Tuning a nanobody against Toxocara canis glutaredoxin-1

The target, glutaredoxin-1 from Toxocara canis: MSGAKKFVDTLVANRKVVVFLKATCPYSAKARSAISSFALKKNAVEWIDLNGRSDAANIQDYLLKITGARTVPRVFIGGKFFGGGDDTVSAKENGLLADTLRSVGAI

The starting binder, a nanobody: QVQLVESGGGLVQPGGSLRLSCAASGFITEILLMGWYRQAPGKQRELVARFLNPGSTRYADSVKGRFTISGDNAKNTVYLQMNSLKPEDTAVYYCNAIIRRPRPGGGFDEYWGQGTQVTVSS

Co-folded model of the target and the binder:
């Protein structure tokens, strides 16, 4: 728990965009596609694939505490929880995603 | 429930100015984006101007240099100052806001006003 908390909090605080995902998840793929459709600056996005991690369950338990769901993807922008997969796709469609990425210098 | 109320539309001569306002009311957690779209008869709704809270802005190319979007966070209100108006600016102008849902877990909802008519005619 404390290791997962520190890992997640440190990443989210120190990166423009952090996406916790599972490569096998269709919703994660949709969010990744939506974010990657932009001209992202170098190292703008930290992609954390939970598949194959021994601490995946601990990370997801912590994500549940801070975001309200342990489902993937969990997308953070500018140190704040942005949304899940459906939220990210909707935000691309209505312009919120582009504007949010720009506001933190990710594009 | 959130409501968006536009005001400030009307009839104006070419070269004139109008200021539109849009106030959000109801239970408002965090406004993520507010802006203005317009729709002329027979055309699709198009972006005019929008800003991200806290204060990023975008403008349609056709209005750059003539229109200015600004916000008053204390009143949950956005303004569109429209200068050097042209007949092609004639449209119904719609306020739009994207507002965070109050629940943990994230998410947001999009809201639209009823629209206000702007007519630029000699």
């Amino acid at each position: 728990m404390s290791g997962a908390k520190k890992f997640v909090d440190t990443l989210v605080a120190n990166r423009k965009v952090v996406v916790f995902l599972k490569a096998t998840c269709p919703y994660s793929a949709k969010a990744r596609s939506a974010i990657s459709s932009f001209a992202l600056k170098k190292n703008a996005v930290e992609w954390i694939d939970l598949n194959g991690r021994s601490d995946a369950a601990n990370i997801q338990d912590y994500l549940l505490k801070i975001t309200g769901a342990r489902t993937v993807p969990r997308v953070f922008i500018g140190g704040k929880f942005f949304g899940g997969g459906d939220d990210t796709v909707s935000a691309k469609e209505n312009g919120l995603l582009a504007d949010t990425l720009r506001s933190v210098g990710a594009i | 429930q959130v409501q968006l109320v536009e005001s400030g539309g009307g009839l104006v001569q070419p070269g004139g100015s109008l200021r539109l306002s849009c106030a959000a009311s109801g239970f408002i957690t965090e406004i993520l984006l507010m802006g203005w779209y317009r729709q002329a008869p027979g055309k699709q709704r198009e972006l005019v101007a929008r800003f991200l809270n806290p204060g990023s802005t975008r403008y349609a190319d056709s209005v750059k240099g003539r229109f200015t979007i600004s916000g008053d966070n204390a009143k949950n209100t956005v303004y569109l100052q429209m200068n050097s108006l042209k007949p092609e600016d004639t449209a119904v102008y719609y306020c739009n806001a994207i507002i965070r849902r109050p629940r943990p877990g994230g998410g947001f909802d999009e809201y639209w006003g009823q629209g206000t008519q702007v007519t630029v005619s000699s």

The site on the target combined a helical surface (Asp87, Ala91, Asn94, Leu96, Asp99) with strand residues (Lys80, Phe81, Phe82) and nearby loops. The binder reached it with all three of its binding loops, CDR1, CDR2 and CDR3. Numbering runs sequentially along each chain rather than following an antibody scheme. Every structure and outcome here was computed, and none was measured.

1. The Phe108Lys variant was built from the starting design and was predicted to be a much weaker binder. In CDR3, Phe108 had rested against the target's Asp87, Ala91 and Leu96; with lysine, the binder could not be reliably placed. A charged chain was probably a poor replacement for a ring on this partly nonpolar patch.

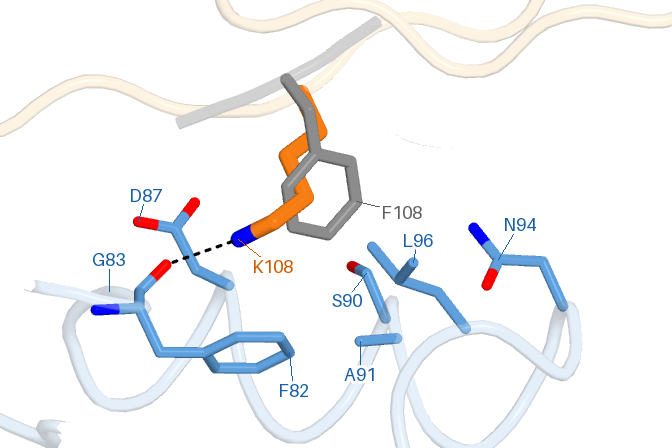
Phe108Lys near the target's Phe82, Asp87, Ala91 and Leu96, with the old side chain gray, the new one orange and target residues blue. In every panel, a dashed line is a polar contact in that particular model; the text goes by what most predictions agree on, which may be fewer bonds.

2. Ile98Phe left predicted binding about the same. Both side chains at this CDR3 position touched the target's Asn94 and Leu96, so the ring found no new partner. The starting design remained the running best.

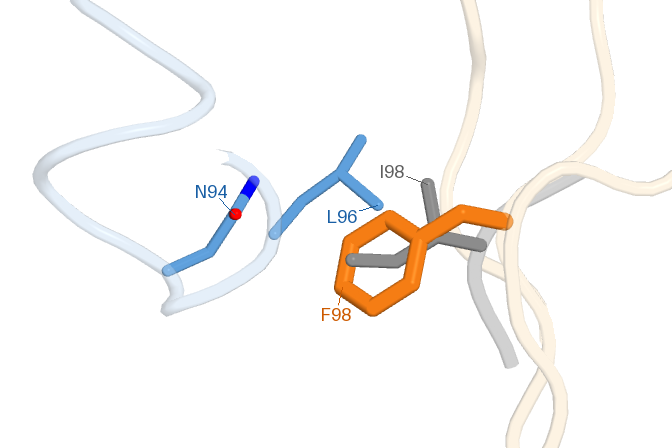
Ile98Phe beside the target's Asn94 and Leu96.

3. The Ile98Lys+Gly105Trp mutant should, by prediction, bind far less avidly than the running best. Ile98 had lain against the target's Asn94 and Leu96, while Gly105, further along CDR3, had grazed its Thr67, Gly68, Arg74 and Phe81. No dependable pose emerged, and either the new charge or the added bulk could have been responsible.

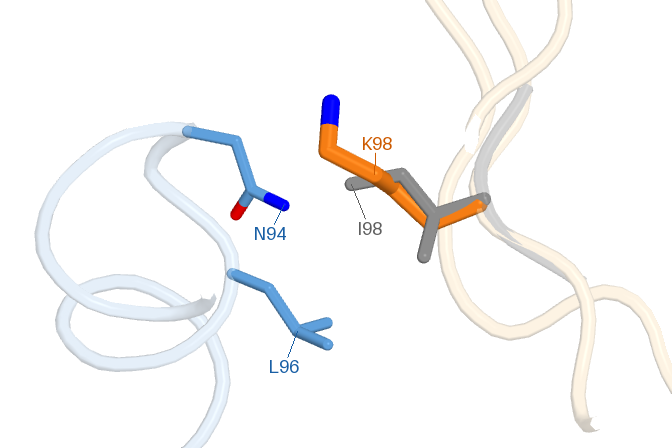
Ile98Lys, laid onto the earlier design's pose, with the target's Asn94 and Leu96.

4. Ile98Leu+Arg100Ser probably bound much less strongly, according to the model, which found no convincing arrangement for it. In CDR3, Arg100 had hydrogen-bonded to the backbone of the target's Phe81 and Phe82. Serine's short reach seemed a likelier problem than the conservative change at 98, but the two were not separated.

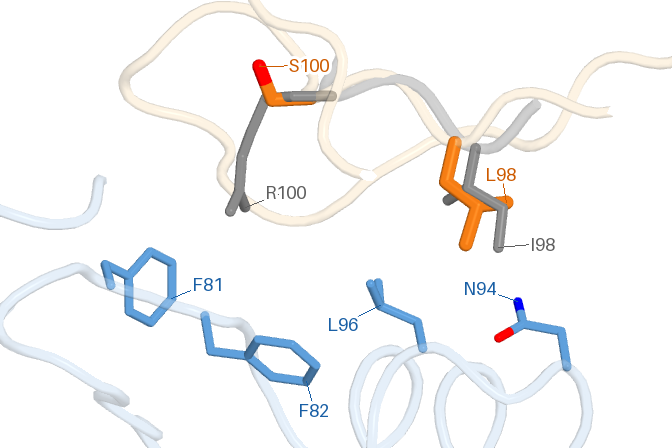
Ile98Leu+Arg100Ser with the target's Phe81, Phe82, Asn94 and Leu96.

5. For Leu32Met+Arg101Gly, the computed effect on binding was favorable, and it became the running best. Met32 in CDR1 leaned on the target's Leu96 as leucine had, and neither residue at CDR3 position 101 made a lasting contact. The binder's Phe108 even lost touch with the target's Ala91, so the contacts did not explain the gain.

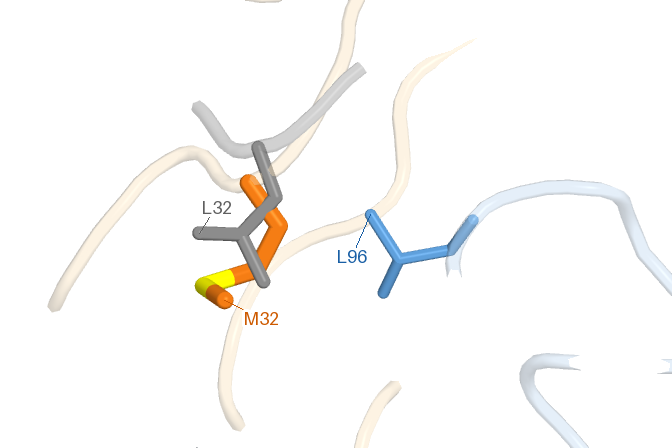
Leu32Met beside the target's Leu96.

6. Ile98Phe, tried on this new background, was expected to bind more weakly than the running best. The ring kept the target's Leu96 but lost Asn94, and the binder's Arg50 left the target's Gly95. Tolerance for a large residue here apparently depended on the rest of the binder.

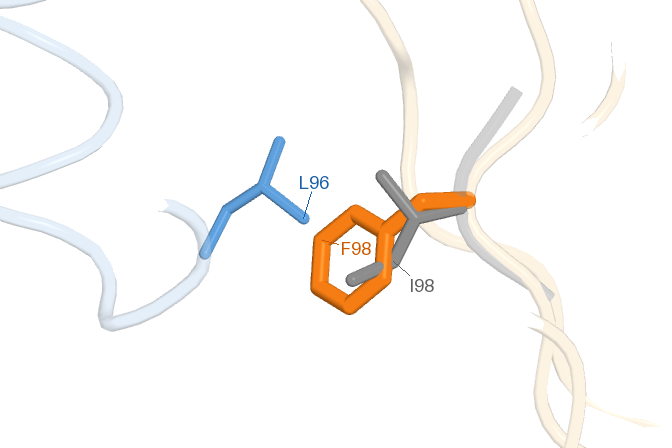
Ile98Phe and the target's Leu96, with the old binder laid onto the new pose.

7. The Ile98Val variant was predicted to be the stronger binder and took over as the running best. Valine kept the target's Asn94 but gave up Leu96. The binder also lost a hydrogen bond from Arg50 to the target's Asn94 backbone and a salt bridge from Arg58 to its Asp99. Lost contacts hardly explain an improvement; perhaps the smaller side chain let its neighbors settle better.

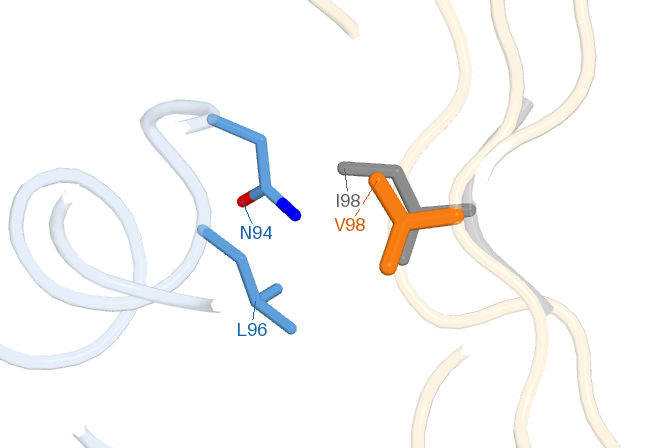
Ile98Val with the target's Asn94 and Leu96.

8. Leu33Val+Leu52Phe rendered the binder far less potent in the predictions. CDR1's Leu33 had pressed on the target's Leu96, whereas valine only brushed its Asp99. In CDR2, Phe52 extended leucine's contact with Asp99 to the target's Leu96 and Ser103. The shortened side chain, the enlarged one or both may have spoiled the fit.

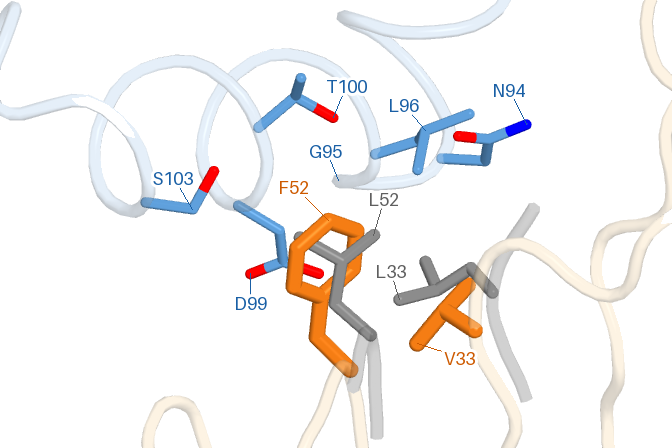
Leu33Val+Leu52Phe near the target's Leu96, Asp99 and Ser103.

9. The Leu52Val+Phe108Gly mutant was modelled to bind less avidly than the running best. Val52 still met the target's Asp99, but Gly108 only skimmed its Asp87, where the ring had covered Phe82, Asp87, Ala91 and Leu96. Removing the ring was the more plausible cause, though not an isolated one, and new contacts elsewhere did not compensate.

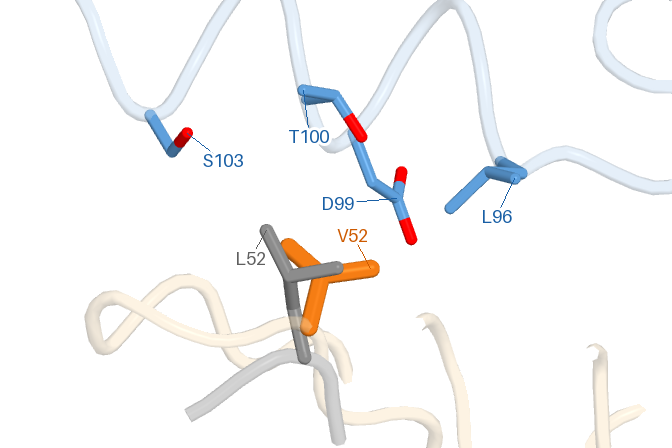
Leu52Val near the target's Leu96, Asp99, Thr100 and Ser103.

10. Phe108Trp was likely, on the computed evidence, to bind much less strongly. Tryptophan kept the target's Asp87, Ala91 and Leu96 and added Ser90 and Asn94, but lost Phe82, while the binder's Val98 parted from Asn94. Being aromatic was evidently not enough: the patch seemed to suit phenylalanine's size and shape.

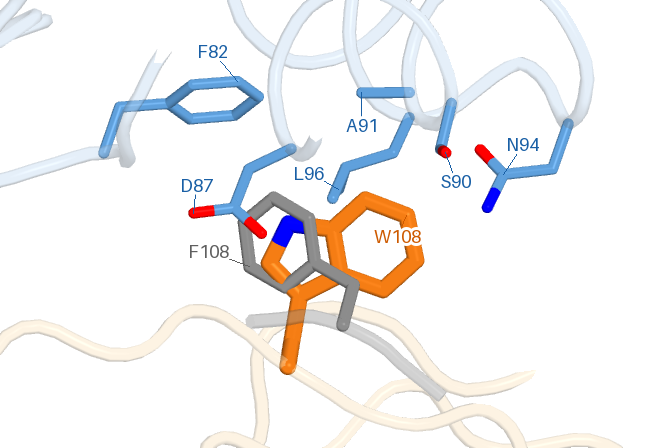
Phe108Trp among the target's Phe82, Asp87, Ser90, Ala91, Asn94 and Leu96.

11. Arg50Lys, in CDR2, had an unfavorable predicted effect on binding. Lysine preserved the salt bridge to the target's Asp99 but not the packing on its Gly95. The binder's Arg58 also paired with Asp99, yet that did not rescue the variant, suggesting that arginine's broad, flat tip at 50 supplied shape as well as charge.

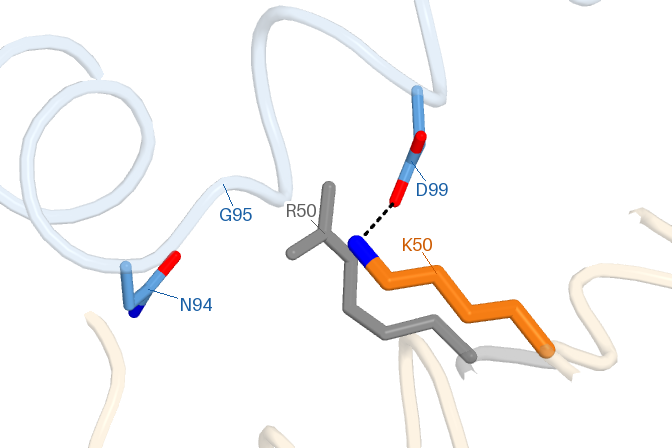
Arg50Lys with the target's Asn94, Gly95 and Asp99.

12. One would expect Gly105Ser+Phe108Arg to bind far more weakly than the running best. Gly105's backbone had hydrogen-bonded to the target's Thr67 backbone and to its Arg74, and Phe108 had covered the patch around Ala91. The variant had no trustworthy pose. This echoed the result for lysine at 108, although the serine may have contributed.

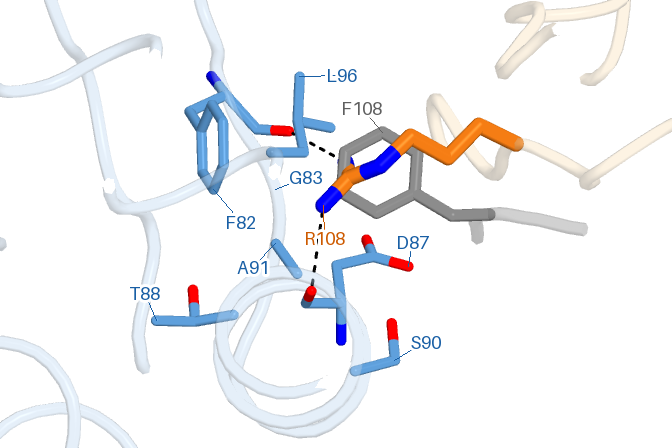
Phe108Arg near the target's Phe82, Asp87, Ala91 and Leu96.

13. The Val98Tyr variant came out as the weaker binder in the model. Tyrosine touched the target's Leu96 as well as Asn94, but the binder lost Arg50's contact with the target's Gly95 and the backbone hydrogen bonds from Gly105 and Gly107 to the target's Thr67 and Asp87. The added bulk may have nudged CDR3 out of place.

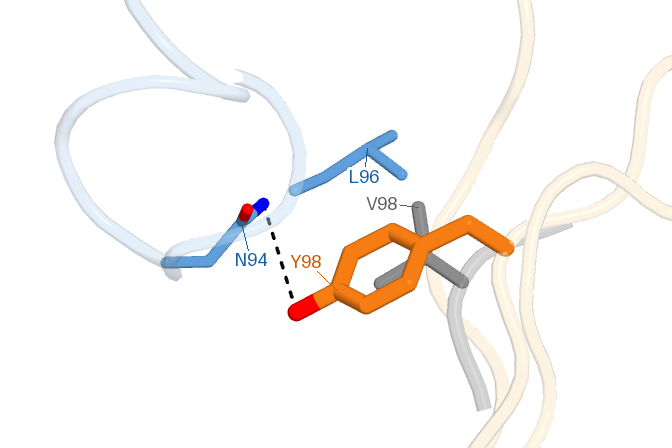
Val98Tyr beside the target's Asn94 and Leu96.

14. Gly101Arg, which restored the original residue, lowered predicted binding. Neither residue held a contact with the target, but the binder's Gly105 lost its hydrogen bond to the target's Arg74. Glycine at 101 therefore appeared to help indirectly, perhaps through loop shape, and may account for some of the gain in variant 5.

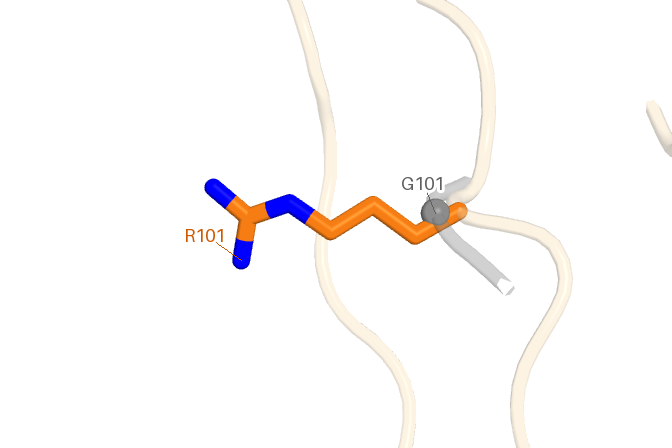
Gly101Arg, with no target residue close enough to draw.

15. The Gly105Leu mutant should bind much less avidly than the running best, the modelling indicated. Leucine made no stable contact, forfeiting glycine's hydrogen bonds to the target's Thr67 and Arg74, and the binder's Arg100 let go of the target's Phe81. The loop probably needed glycine's small size or backbone freedom to lie this close.

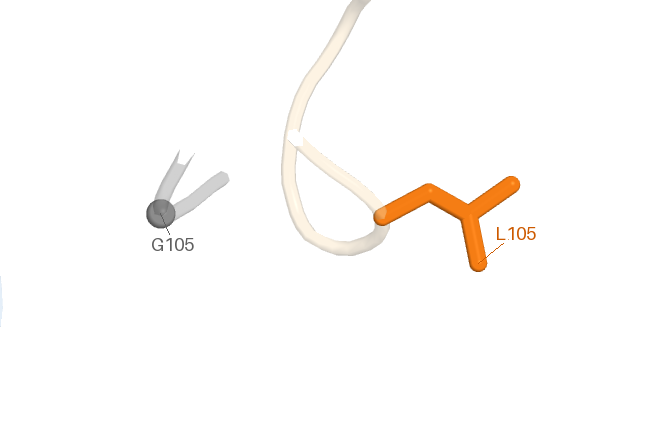
Gly105Leu, with the old binder laid onto the new pose and no target residue near enough to draw.

16. Leu33Ile+Gly106Asp was predicted to bind far less strongly. Ile33 kept the target's Leu96 and added Asp99. In CDR3, Gly106 had grazed the target's Thr67, Phe81 and Asp87; aspartate brushed only Asp87, a like charge. The binder's Glu30, Arg50 and Arg100 lost contacts with the target's Lys80, Gly95 and Phe81, respectively. Either substitution could have caused the shift.

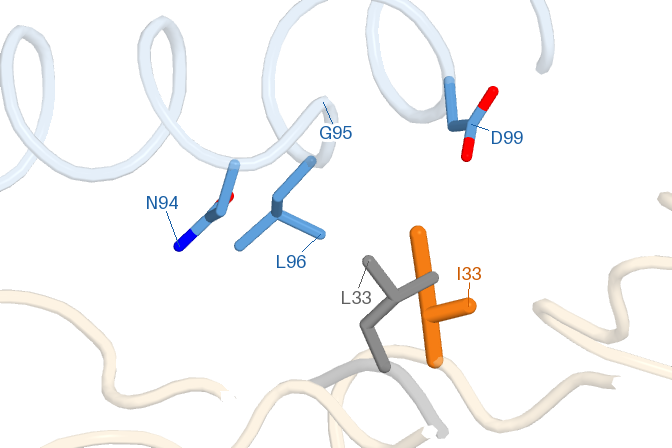
Leu33Ile near the target's Asn94, Gly95, Leu96 and Asp99.

17. For Glu30Arg+Gly106Asn, the computed effect was strongly unfavorable. Reversing the charge in CDR1 removed Glu30's salt bridge to the target's Lys80, and Asn106 only skimmed its Asp87. Hydrogen bonds from the binder's Gly105, and from Arg100 to the target's Phe81, also disappeared. Charge repulsion and a distorted CDR3 were both plausible causes.

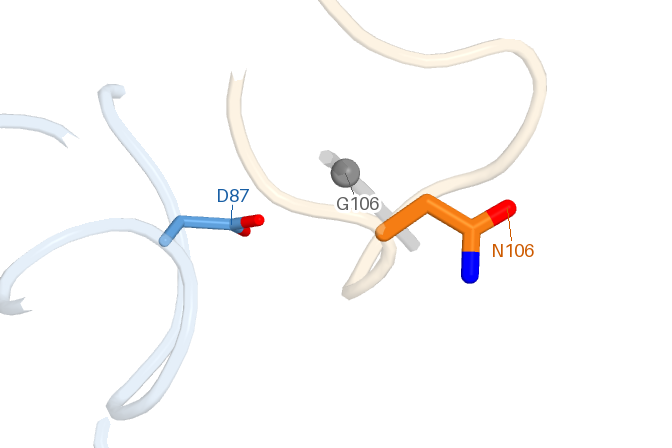
Gly106Asn and the target's Asp87, with the old binder laid onto the new pose.

18. Arg58Asn+Val98Phe would be expected to bind much more weakly than the running best. Asn58 in CDR2 removed a like-charge pairing with the target's Arg102 but made only faint contact. Phe98 added the target's Leu96 to Asn94, while the binder's Gly105 lost its bond to the target's Thr67. That resembled tyrosine at 98, though Asn58's share remained unknown.

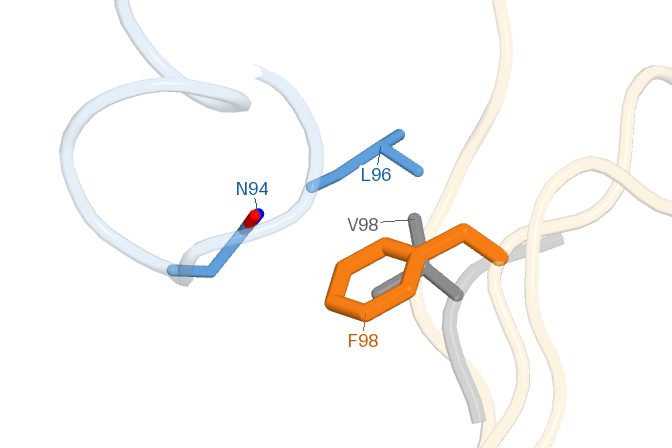
Val98Phe with the target's Asn94 and Leu96.

The overall best was variant 7, carrying Leu32Met+Ile98Val+Arg101Gly. It was predicted to bind far better than the starting design, with a confidently modelled interface.

Its sequence: QVQLVESGGGLVQPGGSLRLSCAASGFITEIMLMGWYRQAPGKQRELVARFLNPGSTRYADSVKGRFTISGDNAKNTVYLQMNSLKPEDTAVYYCNAVIRGPRPGGGFDEYWGQGTQVTVSS

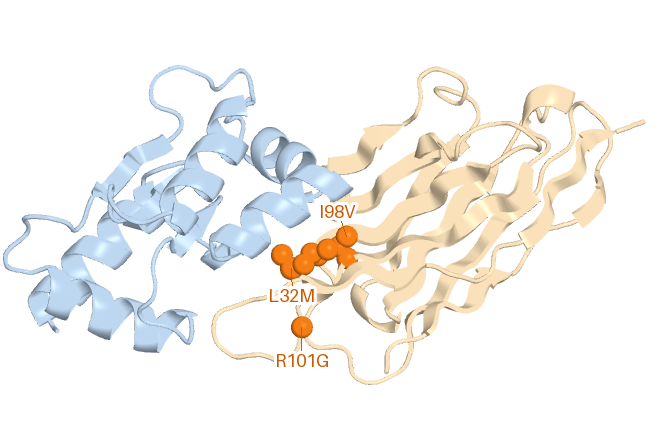
The final complex, with the target pale blue, the binder pale orange and side chains that differ from the start as orange spheres.

For this target, the predictions favored nonpolar cover around its Leu96. The binder's Phe108 supplied much of it, also reaching the target's Phe82, Asp87 and Ala91, and both lysine and tryptophan fared far worse there. The binder's Met32 and Leu33 added to that cover, although changes at those positions were never tested alone. At binder position 98, beside the target's Asn94, small valine did best, and aromatic rings were neutral at most.

Around that core, the predictions favored Arg50 over lysine against the target's Gly95 and Asp99. The best design also kept Leu52 on the target's Asp99, acidic Glu30 opposite its Lys80, and Arg100 bonded to its Phe81 and Phe82 backbone, though these three were only changed alongside other residues. In CDR3, glycine was preferred at 101 and 105, and probably at 106, in a loop whose backbone bonded to the target's Thr67, Arg74 and Asp87. The changes to avoid were charge at 108, side chains on those glycines, and bulk that gained a local contact at the expense of the loop's hydrogen bonds.